# Designing a minibinder against a Pseudomonas HTH LysR-type domain-containing protein

The target is an HTH LysR-type domain-containing protein from an unclassified Pseudomonas.

Target sequence, possibly one domain of the protein: MLDDLHSTDLNLMVVFATLMHERSVTLCAARLAVRQSTISGSLARLRTLFDDPLFIRAGRGVRPTQKALELARSIGPALELLHAALTHDCSSLSTESPTESPTQAIPNP

Starting binder sequence: SISESLREVIELVLSLSAKRPLSKSEKRSVKRRIKEVYKSYGIEDLENFEPKTKKQKKLAIIAFDLYEVIDDNDEEAKKKLREILKQ

This is the structural model for those sequences.
């Protein structure tokens, strides 16, 4: 079951989601603090992985294909769950009783 | 199995970008020629077509890489275009 994930560079999913948000290779590179050629290389690998262009030229930026729009509906939420797990957000959303306000916890104890 | 016209445009873009970024006039000229070549494939509006066939998907990727070289002098895009020329 996880064999496909094991063989996949999951950082490619972060590049995909960032490019979906920025609609610009240049802005995606800036946001991830990498060179633009790194994003271009990642995009090439994403295209092989999903057998689709994913993004095409549109003015000075890029436009997602239908396949990219479909993928974003599952990849985006999956990354949010991973982010929450890595930052403990899902465990910190209820730092106290659920009947108390989340702001009841002092942000900096 | 790309057309000779597309192959010639790829070679031109790689040649013009070899030592320095393209000038404004070079960018305009090459982009106009790219649009003409893609019209010969039946792609009338390169920026708004939705690639459906395997051939159209390949053509969309080549156009993407061409513009990455033209606008941003992107080295990975140059590498990909050189690979296309070997086919």
């Amino acid at each position: 079951m996880l064999d496909d994930l094991h063989s996949t560079d999951l950082n490619l999913m972060v590049v995909f989601a960032t490019l979906m948000h920025e609609r610009s290779v240049t802005l995606c590179a800036a946001r991830l603090a990498v060179r633009q050629s790194t994003i271009s290389g990642s995009l090439a690998r994403l295209r092989t992985l999903f057998d689709d262009p994913l993004f095409i030229r549109a003015g000075r930026g890029v436009r997602p294909t239908q396949k990219a729009l479909e993928l974003a509906r599952s990849i985006g939420p999956a990354l949010e769950l991973l982010h929450a797990a890595l930052t403990h957000d899902c465990s910190s959303l209820s730092t106290e009783s659920p009947t108390e306000s989340p702001t009841q916890a002092i942000p900096n104890p | 199995s790309i057309s000779e016209s597309l192959r010639e445009v790829i070679e031109l873009v790689l040649s013009l970008s070899a030592k320095r970024p393209l000038s404004k006039s070079e960018k305009r000229s090459v982009k106009r020629r790219i649009k003409e070549v893609y019209k010969s494939y039946g792609i009338e509006d390169l920026e708004n077509f939705e690639p459906k066939t395997k051939k159209q998907k390949k053509l969309a990727i080549i156009a993407f890489d061409l513009y990455e070289v033209i606008d941003d002098n992107d080295e990975e895009a140059k590498k990909k275009l050189r690979e296309i020329l070997k086919q």

All structures and binding outcomes described here are computed predictions, not measurements.

## Helix 3 and the loop before it

The first candidate makes two swaps in binder helix 3, Q56E and I61T. Q56 has no steady contact with the target, while I61 rests against target R47 and P53. The predicted stability of the complex is essentially unchanged, and the starting design remains the baseline. E56 makes no steady contact either, and the smaller T61 keeps R47 but loses P53, a loss that seems tolerable here.

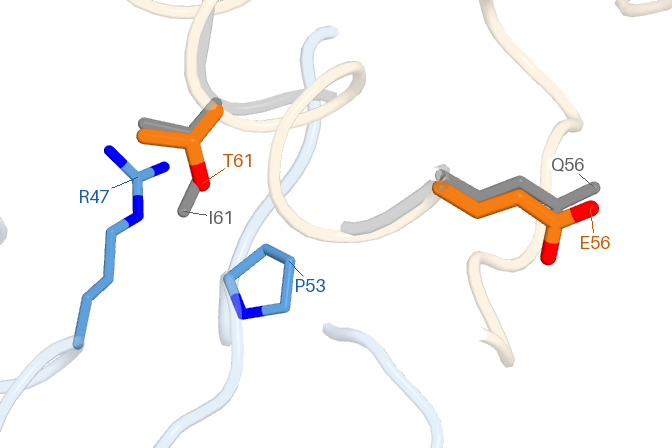
The I61T and Q56E swaps are shown with target R47 and P53, with old side chains in gray, new ones in orange and target residues in blue. These views use one predicted model apiece and draw its polar contacts as dashes; some don't hold up in repeat predictions, and the text doesn't count them.

K57R and D71N alter two salt bridges on the same helix. Binder K57 pairs with target D52 and touches P53, and binder D71 pairs with target R57. This candidate is predicted to destabilize the complex and is set aside. The new arginine keeps P53 but misses D52 despite its positive charge, and neutral N71 has no steady partner. Binder E68 gains contact with target V25 but loses its own bridge to R57, and binder P51 leaves target I56. The lost charge pairs are a plausible cause.

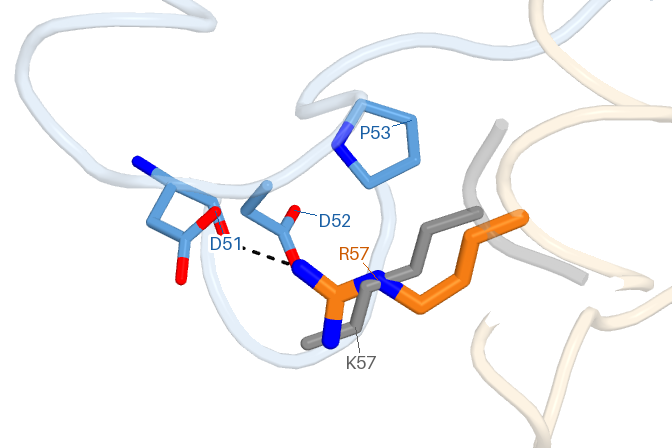
The K57R swap is shown with target D51, D52 and P53.

In the loop before helix 3, L46I replaces a residue that only grazes target R57, and F49E replaces one whose backbone hydrogen-bonds to target R63. Together they are predicted to stabilize the complex, and both enter the baseline. The new residues touch the target only lightly, but binder F64 and E68 now reach target V25. The benefit may therefore be indirect, through a better seating of helix 3.

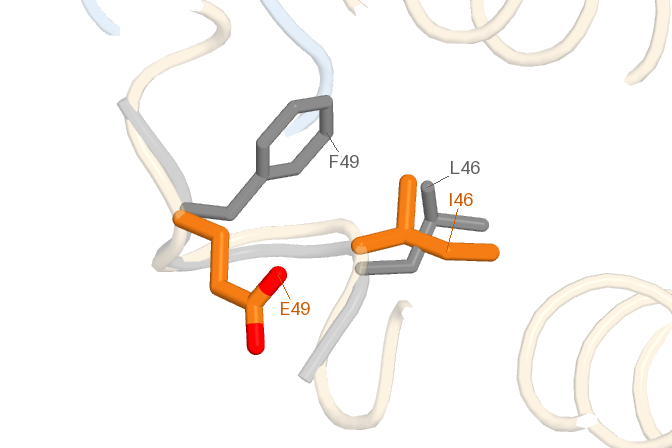
The F49E and L46I swaps are shown with no target residue near enough to draw.

K57V and D71Q return to the binder's salt bridges with target D52 and R57. The prediction is a strong destabilization, so the baseline stands. The binder adopts a different pose, with V57 against target I75 and Q71 lacking a steady contact. Neither side chain is charged, which suggests that the two bridges help set the original orientation.

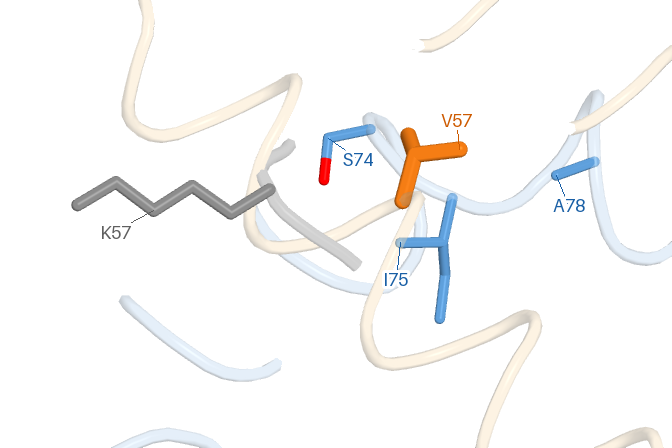
The K57V swap is shown with target S74, I75 and A78, with the old binder overlaid on the new pose.

The next candidate enlarges two binder residues through P51F and F64W. P51 lies against target I56, and F64 sits in a largely nonpolar patch formed by target V25, L43, R47, F55, I56 and V62. These swaps are predicted to destabilize the complex severely and are dropped. Both keep their neighbors, W64 adds target R57, and small contacts appear nearby. However, binder E50 loses target T65 and Q66, and binder K57 loses its bridge to D52. The extra bulk may displace the surrounding polar contacts.

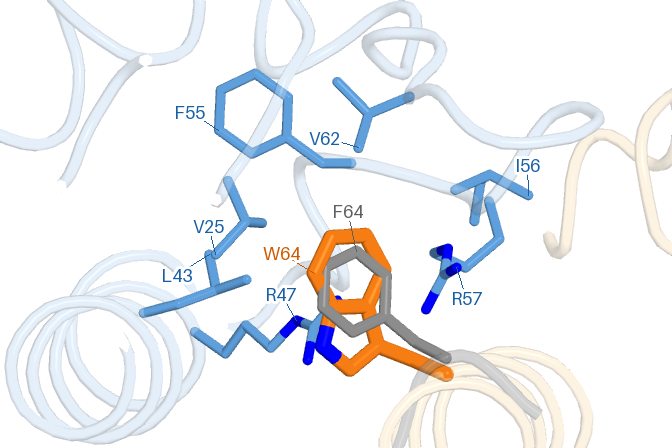
The F64W swap is shown with target V25, L43, R47, F55, I56, R57 and V62.

## The periphery, on helices 2 and 4

K24S changes a residue in binder helix 2 with no steady target contact, and K80Q changes one in helix 4 that just brushes target A44. The pair is predicted to stabilize the complex and joins the baseline. S24 remains out of contact and Q80 still brushes A44, so the contacts do not explain the gain. Removing two positive charges might help against an arginine-rich target surface.

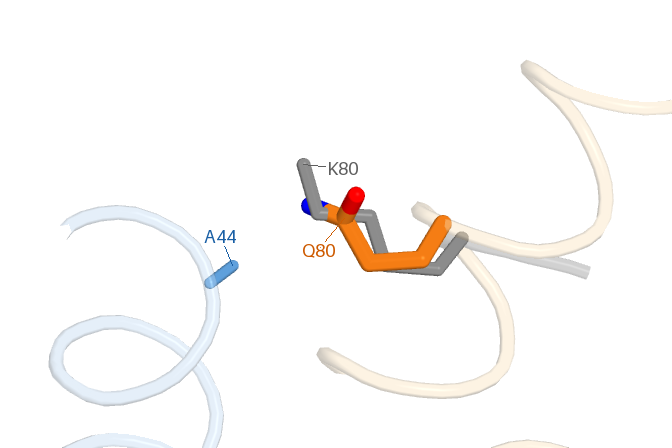
The K80Q swap is shown with target A44.

## The polar contacts around the central patch

K57E reverses the binder charge facing target D52, while D72I removes a side chain that touches and hydrogen-bonds to target Q36. A large destabilization is predicted, and neither swap is kept. No reliable pose emerges, so the new contacts are unknown. Glutamate would be expected to repel D52, and isoleucine cannot hydrogen-bond through its side chain, so either could contribute.

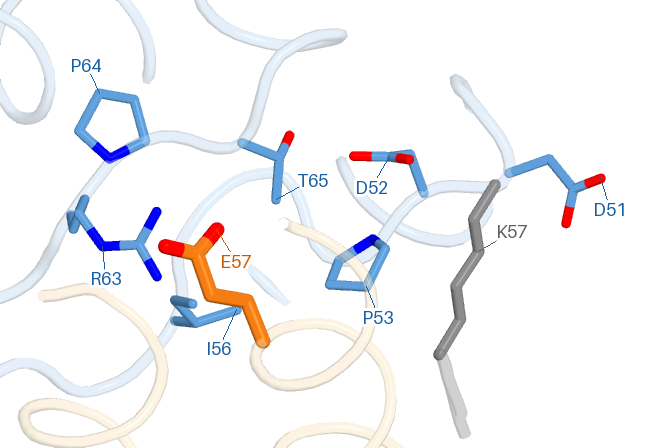
The K57E swap is shown near target D51, D52 and P53, with the variant overlaid on the baseline pose.

Next come P51V, at the loop's contact with target I56, and E68D, which shortens a residue that hydrogen-bonds to target Q36 and pairs with target R57. This candidate is predicted to destabilize the complex sharply and is discarded. Its placement on the target is uncertain. Losing proline may loosen the loop, and aspartate may be too short to serve both partners.

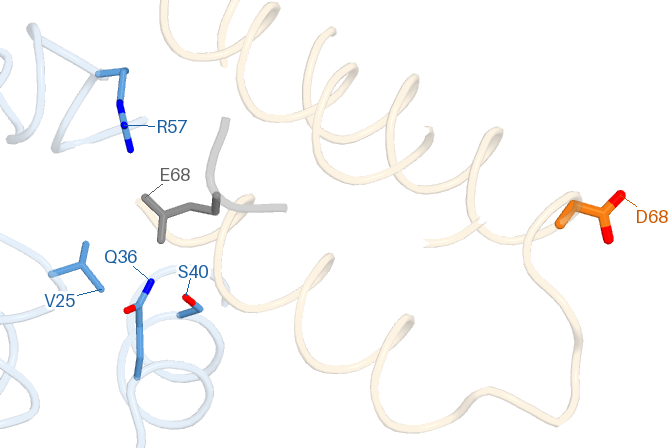
The E68D swap is shown with target V25, Q36, S40 and R57, with the variant overlaid on the baseline pose.

D72L and E76Q remove two binder carboxylates. D72 bonds to target Q36, and E76, in helix 4, lies along target S37, S40 and G41. The predicted effect is strongly destabilizing, and the baseline is retained. Again there is no dependable pose. This stretch of target helix may prefer acidic hydrogen-bond acceptors, although the two swaps cannot be judged separately.

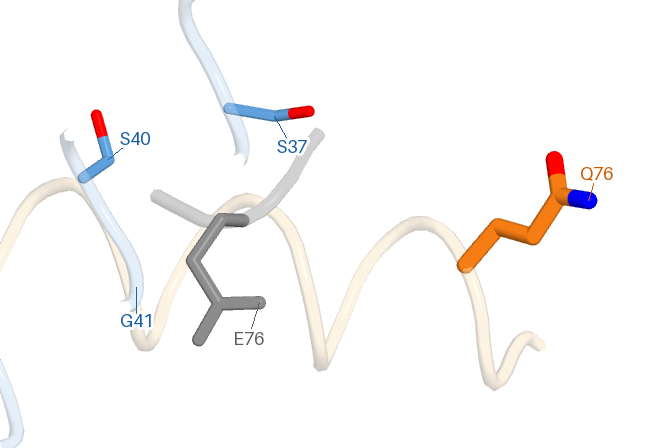
The E76Q swap is shown with target S37, S40 and G41, with the variant overlaid on the baseline pose.

Another candidate pairs E50Y with E68D. Binder E50 forms a salt bridge with target R63, touches T65 and hydrogen-bonds to the backbone of Q66, while binder E68 spans target Q36 and R57. The combination is predicted to destabilize the complex and is not adopted. Y50 lies against target I56, R63 and T65 and hydrogen-bonds to R63, but gives up the charge pair and the Q66 bond. D68 holds R57 and misses Q36. The added aromatic packing apparently does not repay these losses.

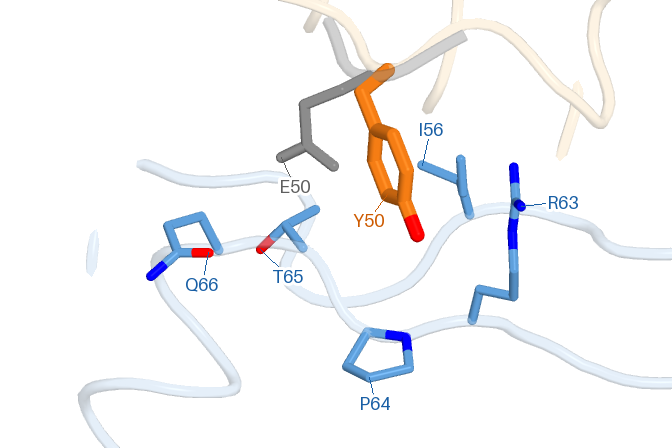
The E50Y swap is shown with target I56, R63, P64, T65 and Q66.

## Facing the target's strands

N48S changes a binder loop residue whose backbone, in the current baseline, hydrogen-bonds to target R63. Its companion, Y67R, replaces a ring that rests on target R57. The complex is predicted to be greatly destabilized, so both are rejected. The binder finds no convincing pose. An arginine facing another arginine suggests repulsion, though a change in loop shape could also matter.

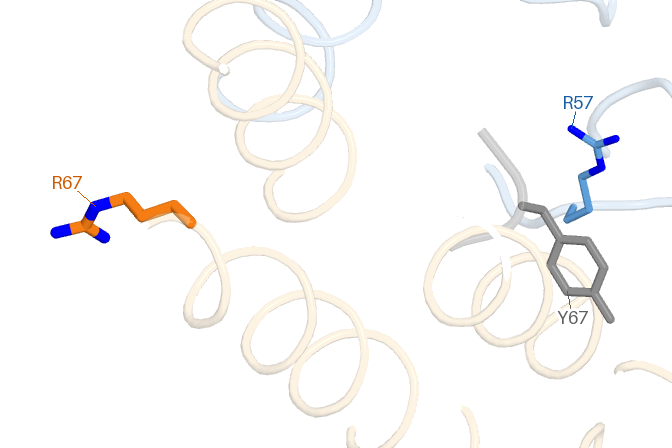
The Y67R swap is shown with target R57, with the variant overlaid on the baseline pose.

N48R and P51H both fall in that loop, at the backbone bond to target R63 and the contact with target I56. They are predicted to destabilize the complex heavily, and the baseline holds. With no trustworthy pose, the explanation is tentative: R48 brings positive charge near R63, and histidine lacks proline's backbone constraint.

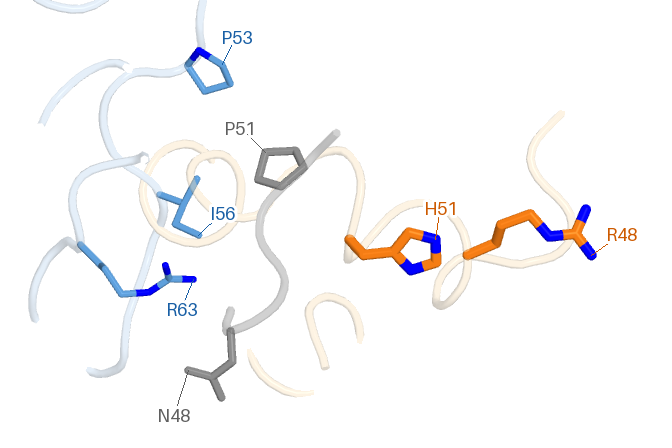
The P51H and N48R swaps are shown with target P53, I56 and R63, with the variant overlaid on the baseline pose.

E47P and Y67E alter two binder residues that touch target R57, with E47 also hydrogen-bonding to the backbone of target G59. Destabilization is predicted, and the candidate goes no further. P47 contacts target R57 and A58 but cannot make the G59 bond. E67 touches R57 without forming a salt bridge, so its charge may be a poor exchange for the broad face of tyrosine.

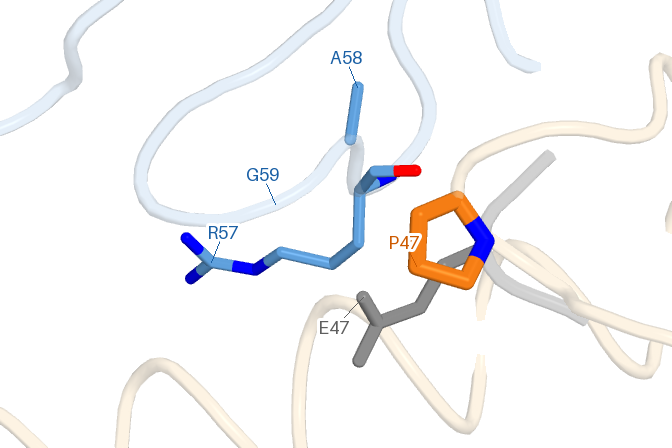
The E47P swap is shown with target R57, A58 and G59.

The same positions next receive E47Q and Y67V, again altering the contacts with target R57 and G59. This pair is predicted to destabilize the complex drastically and is left behind. No pose can be assigned with confidence. Losing both a negative charge and an aromatic ring may leave target R57 poorly supported.

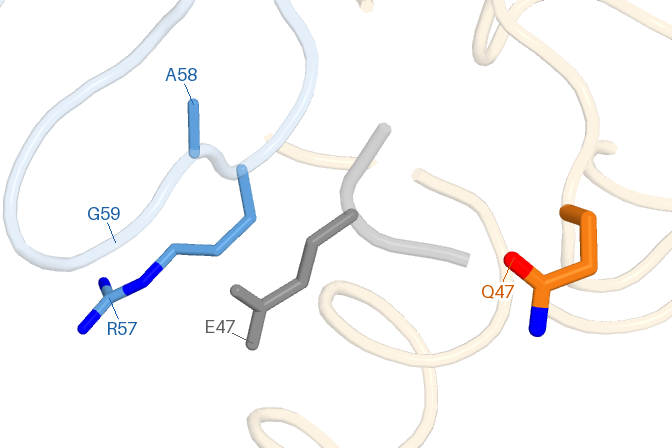
The E47Q swap is shown with target R57, A58 and G59, with the variant overlaid on the baseline pose.

## Around target Q36 and the flanks of the patch

E11S changes a residue in binder helix 1 with no steady target contact, and E68M replaces the glutamate linking target Q36 and R57. The candidate is predicted to stabilize the complex and becomes the baseline. S11 stays out of contact, while M68 packs against target V25 and Q36. The salt bridge at position 68 thus appears dispensable. A long nonpolar side chain probably suits the edge of the patch, although a contribution from E11S cannot be excluded.

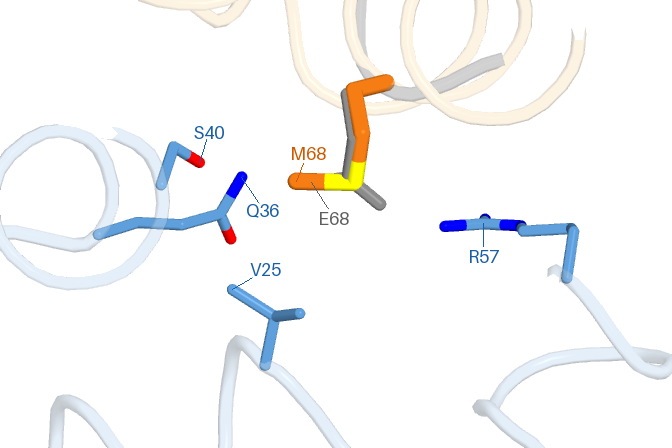
The E68M swap is shown with target V25, Q36, S40 and R57.

E47Q and D74N turn two binder acids into amides. E47 now touches target R57 and A58 and hydrogen-bonds to the G59 backbone, with its own backbone bonded to target R63. D74, in the loop after helix 3, hydrogen-bonds to target Q36 and S40. The swaps are predicted to destabilize the complex and are not carried forward. Q47 keeps every contact, but N74 holds only S40, and binder M68 also loses Q36. The weaker hold on Q36 and the reduced negative charge are both possible causes.

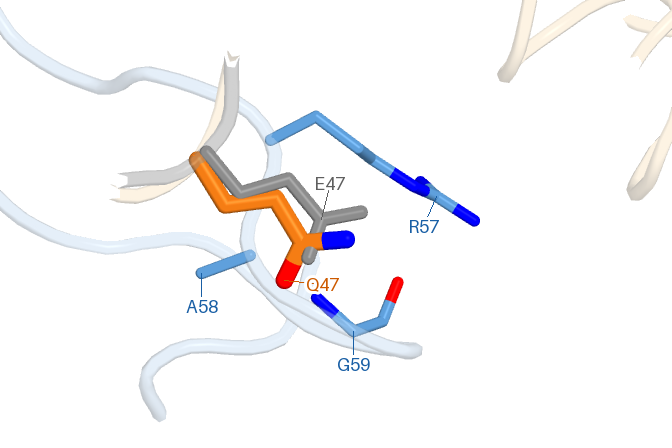
The E47Q swap is shown with target R57, A58 and G59.

E49D shortens a binder residue that skims target I56 and R63, and I61L reshapes the one against target R47 and P53. These conservative swaps are predicted to destabilize the complex, leaving the baseline in place. Both residues keep their contacts, and binder N48 gains a backbone bond to target R63, so the contacts offer no clear explanation.

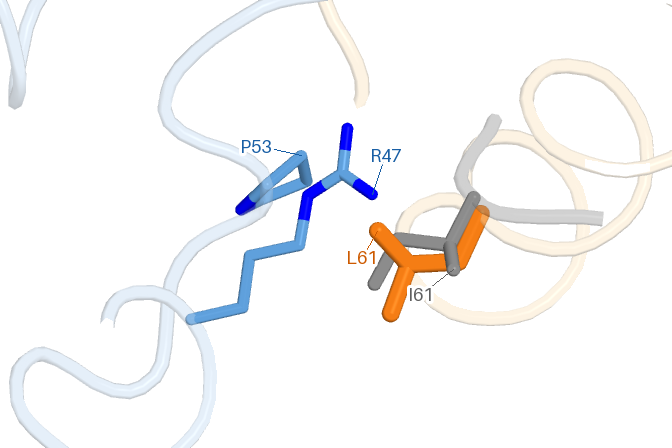
The I61L swap is shown with target R47 and P53.

## What the target favors

The best design carries E11S, K24S, L46I, F49E, E68M and K80Q. Together these swaps are predicted to stabilize the complex greatly relative to the start, and the interface is modelled with confidence.

Final binder sequence: SISESLREVISLVLSLSAKRPLSSSEKRSVKRRIKEVYKSYGIEDIENEEPKTKKQKKLAIIAFDLYMVIDDNDEEAKKQLREILKQ

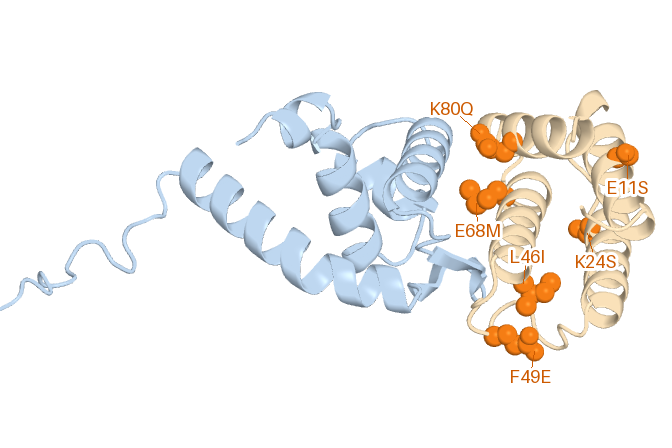
The final complex is shown with the target in pale blue, the binder in pale orange and side chains that differ from the start as orange spheres.

The predictions favor a nonpolar center on binder helix 3. F64 fills the patch around target L43, F55, I56 and V62, I61 meets target R47 and P53, and M68 reaches target V25 and Q36. Beside them, the aromatic Y67 lies on target R57, and the rigid P51 in the loop meets target I56.

Around this center, the predictions favor mostly acidic binder residues: E47 by target R57 and G59, E50 opposite target R63, D71 opposite target R57, and D72, D74 and E76 along the target helix from Q36 to G41. The exception is binder K57, whose positive charge pairs with target D52.

Because the swaps come in pairs, these preferences are inferred from combinations. The predictions argue against replacing binder K57 or P51, adding bulk at position 64, shortening position 68 to aspartate, neutralizing the acidic rim, or placing arginine opposite the target's own arginines.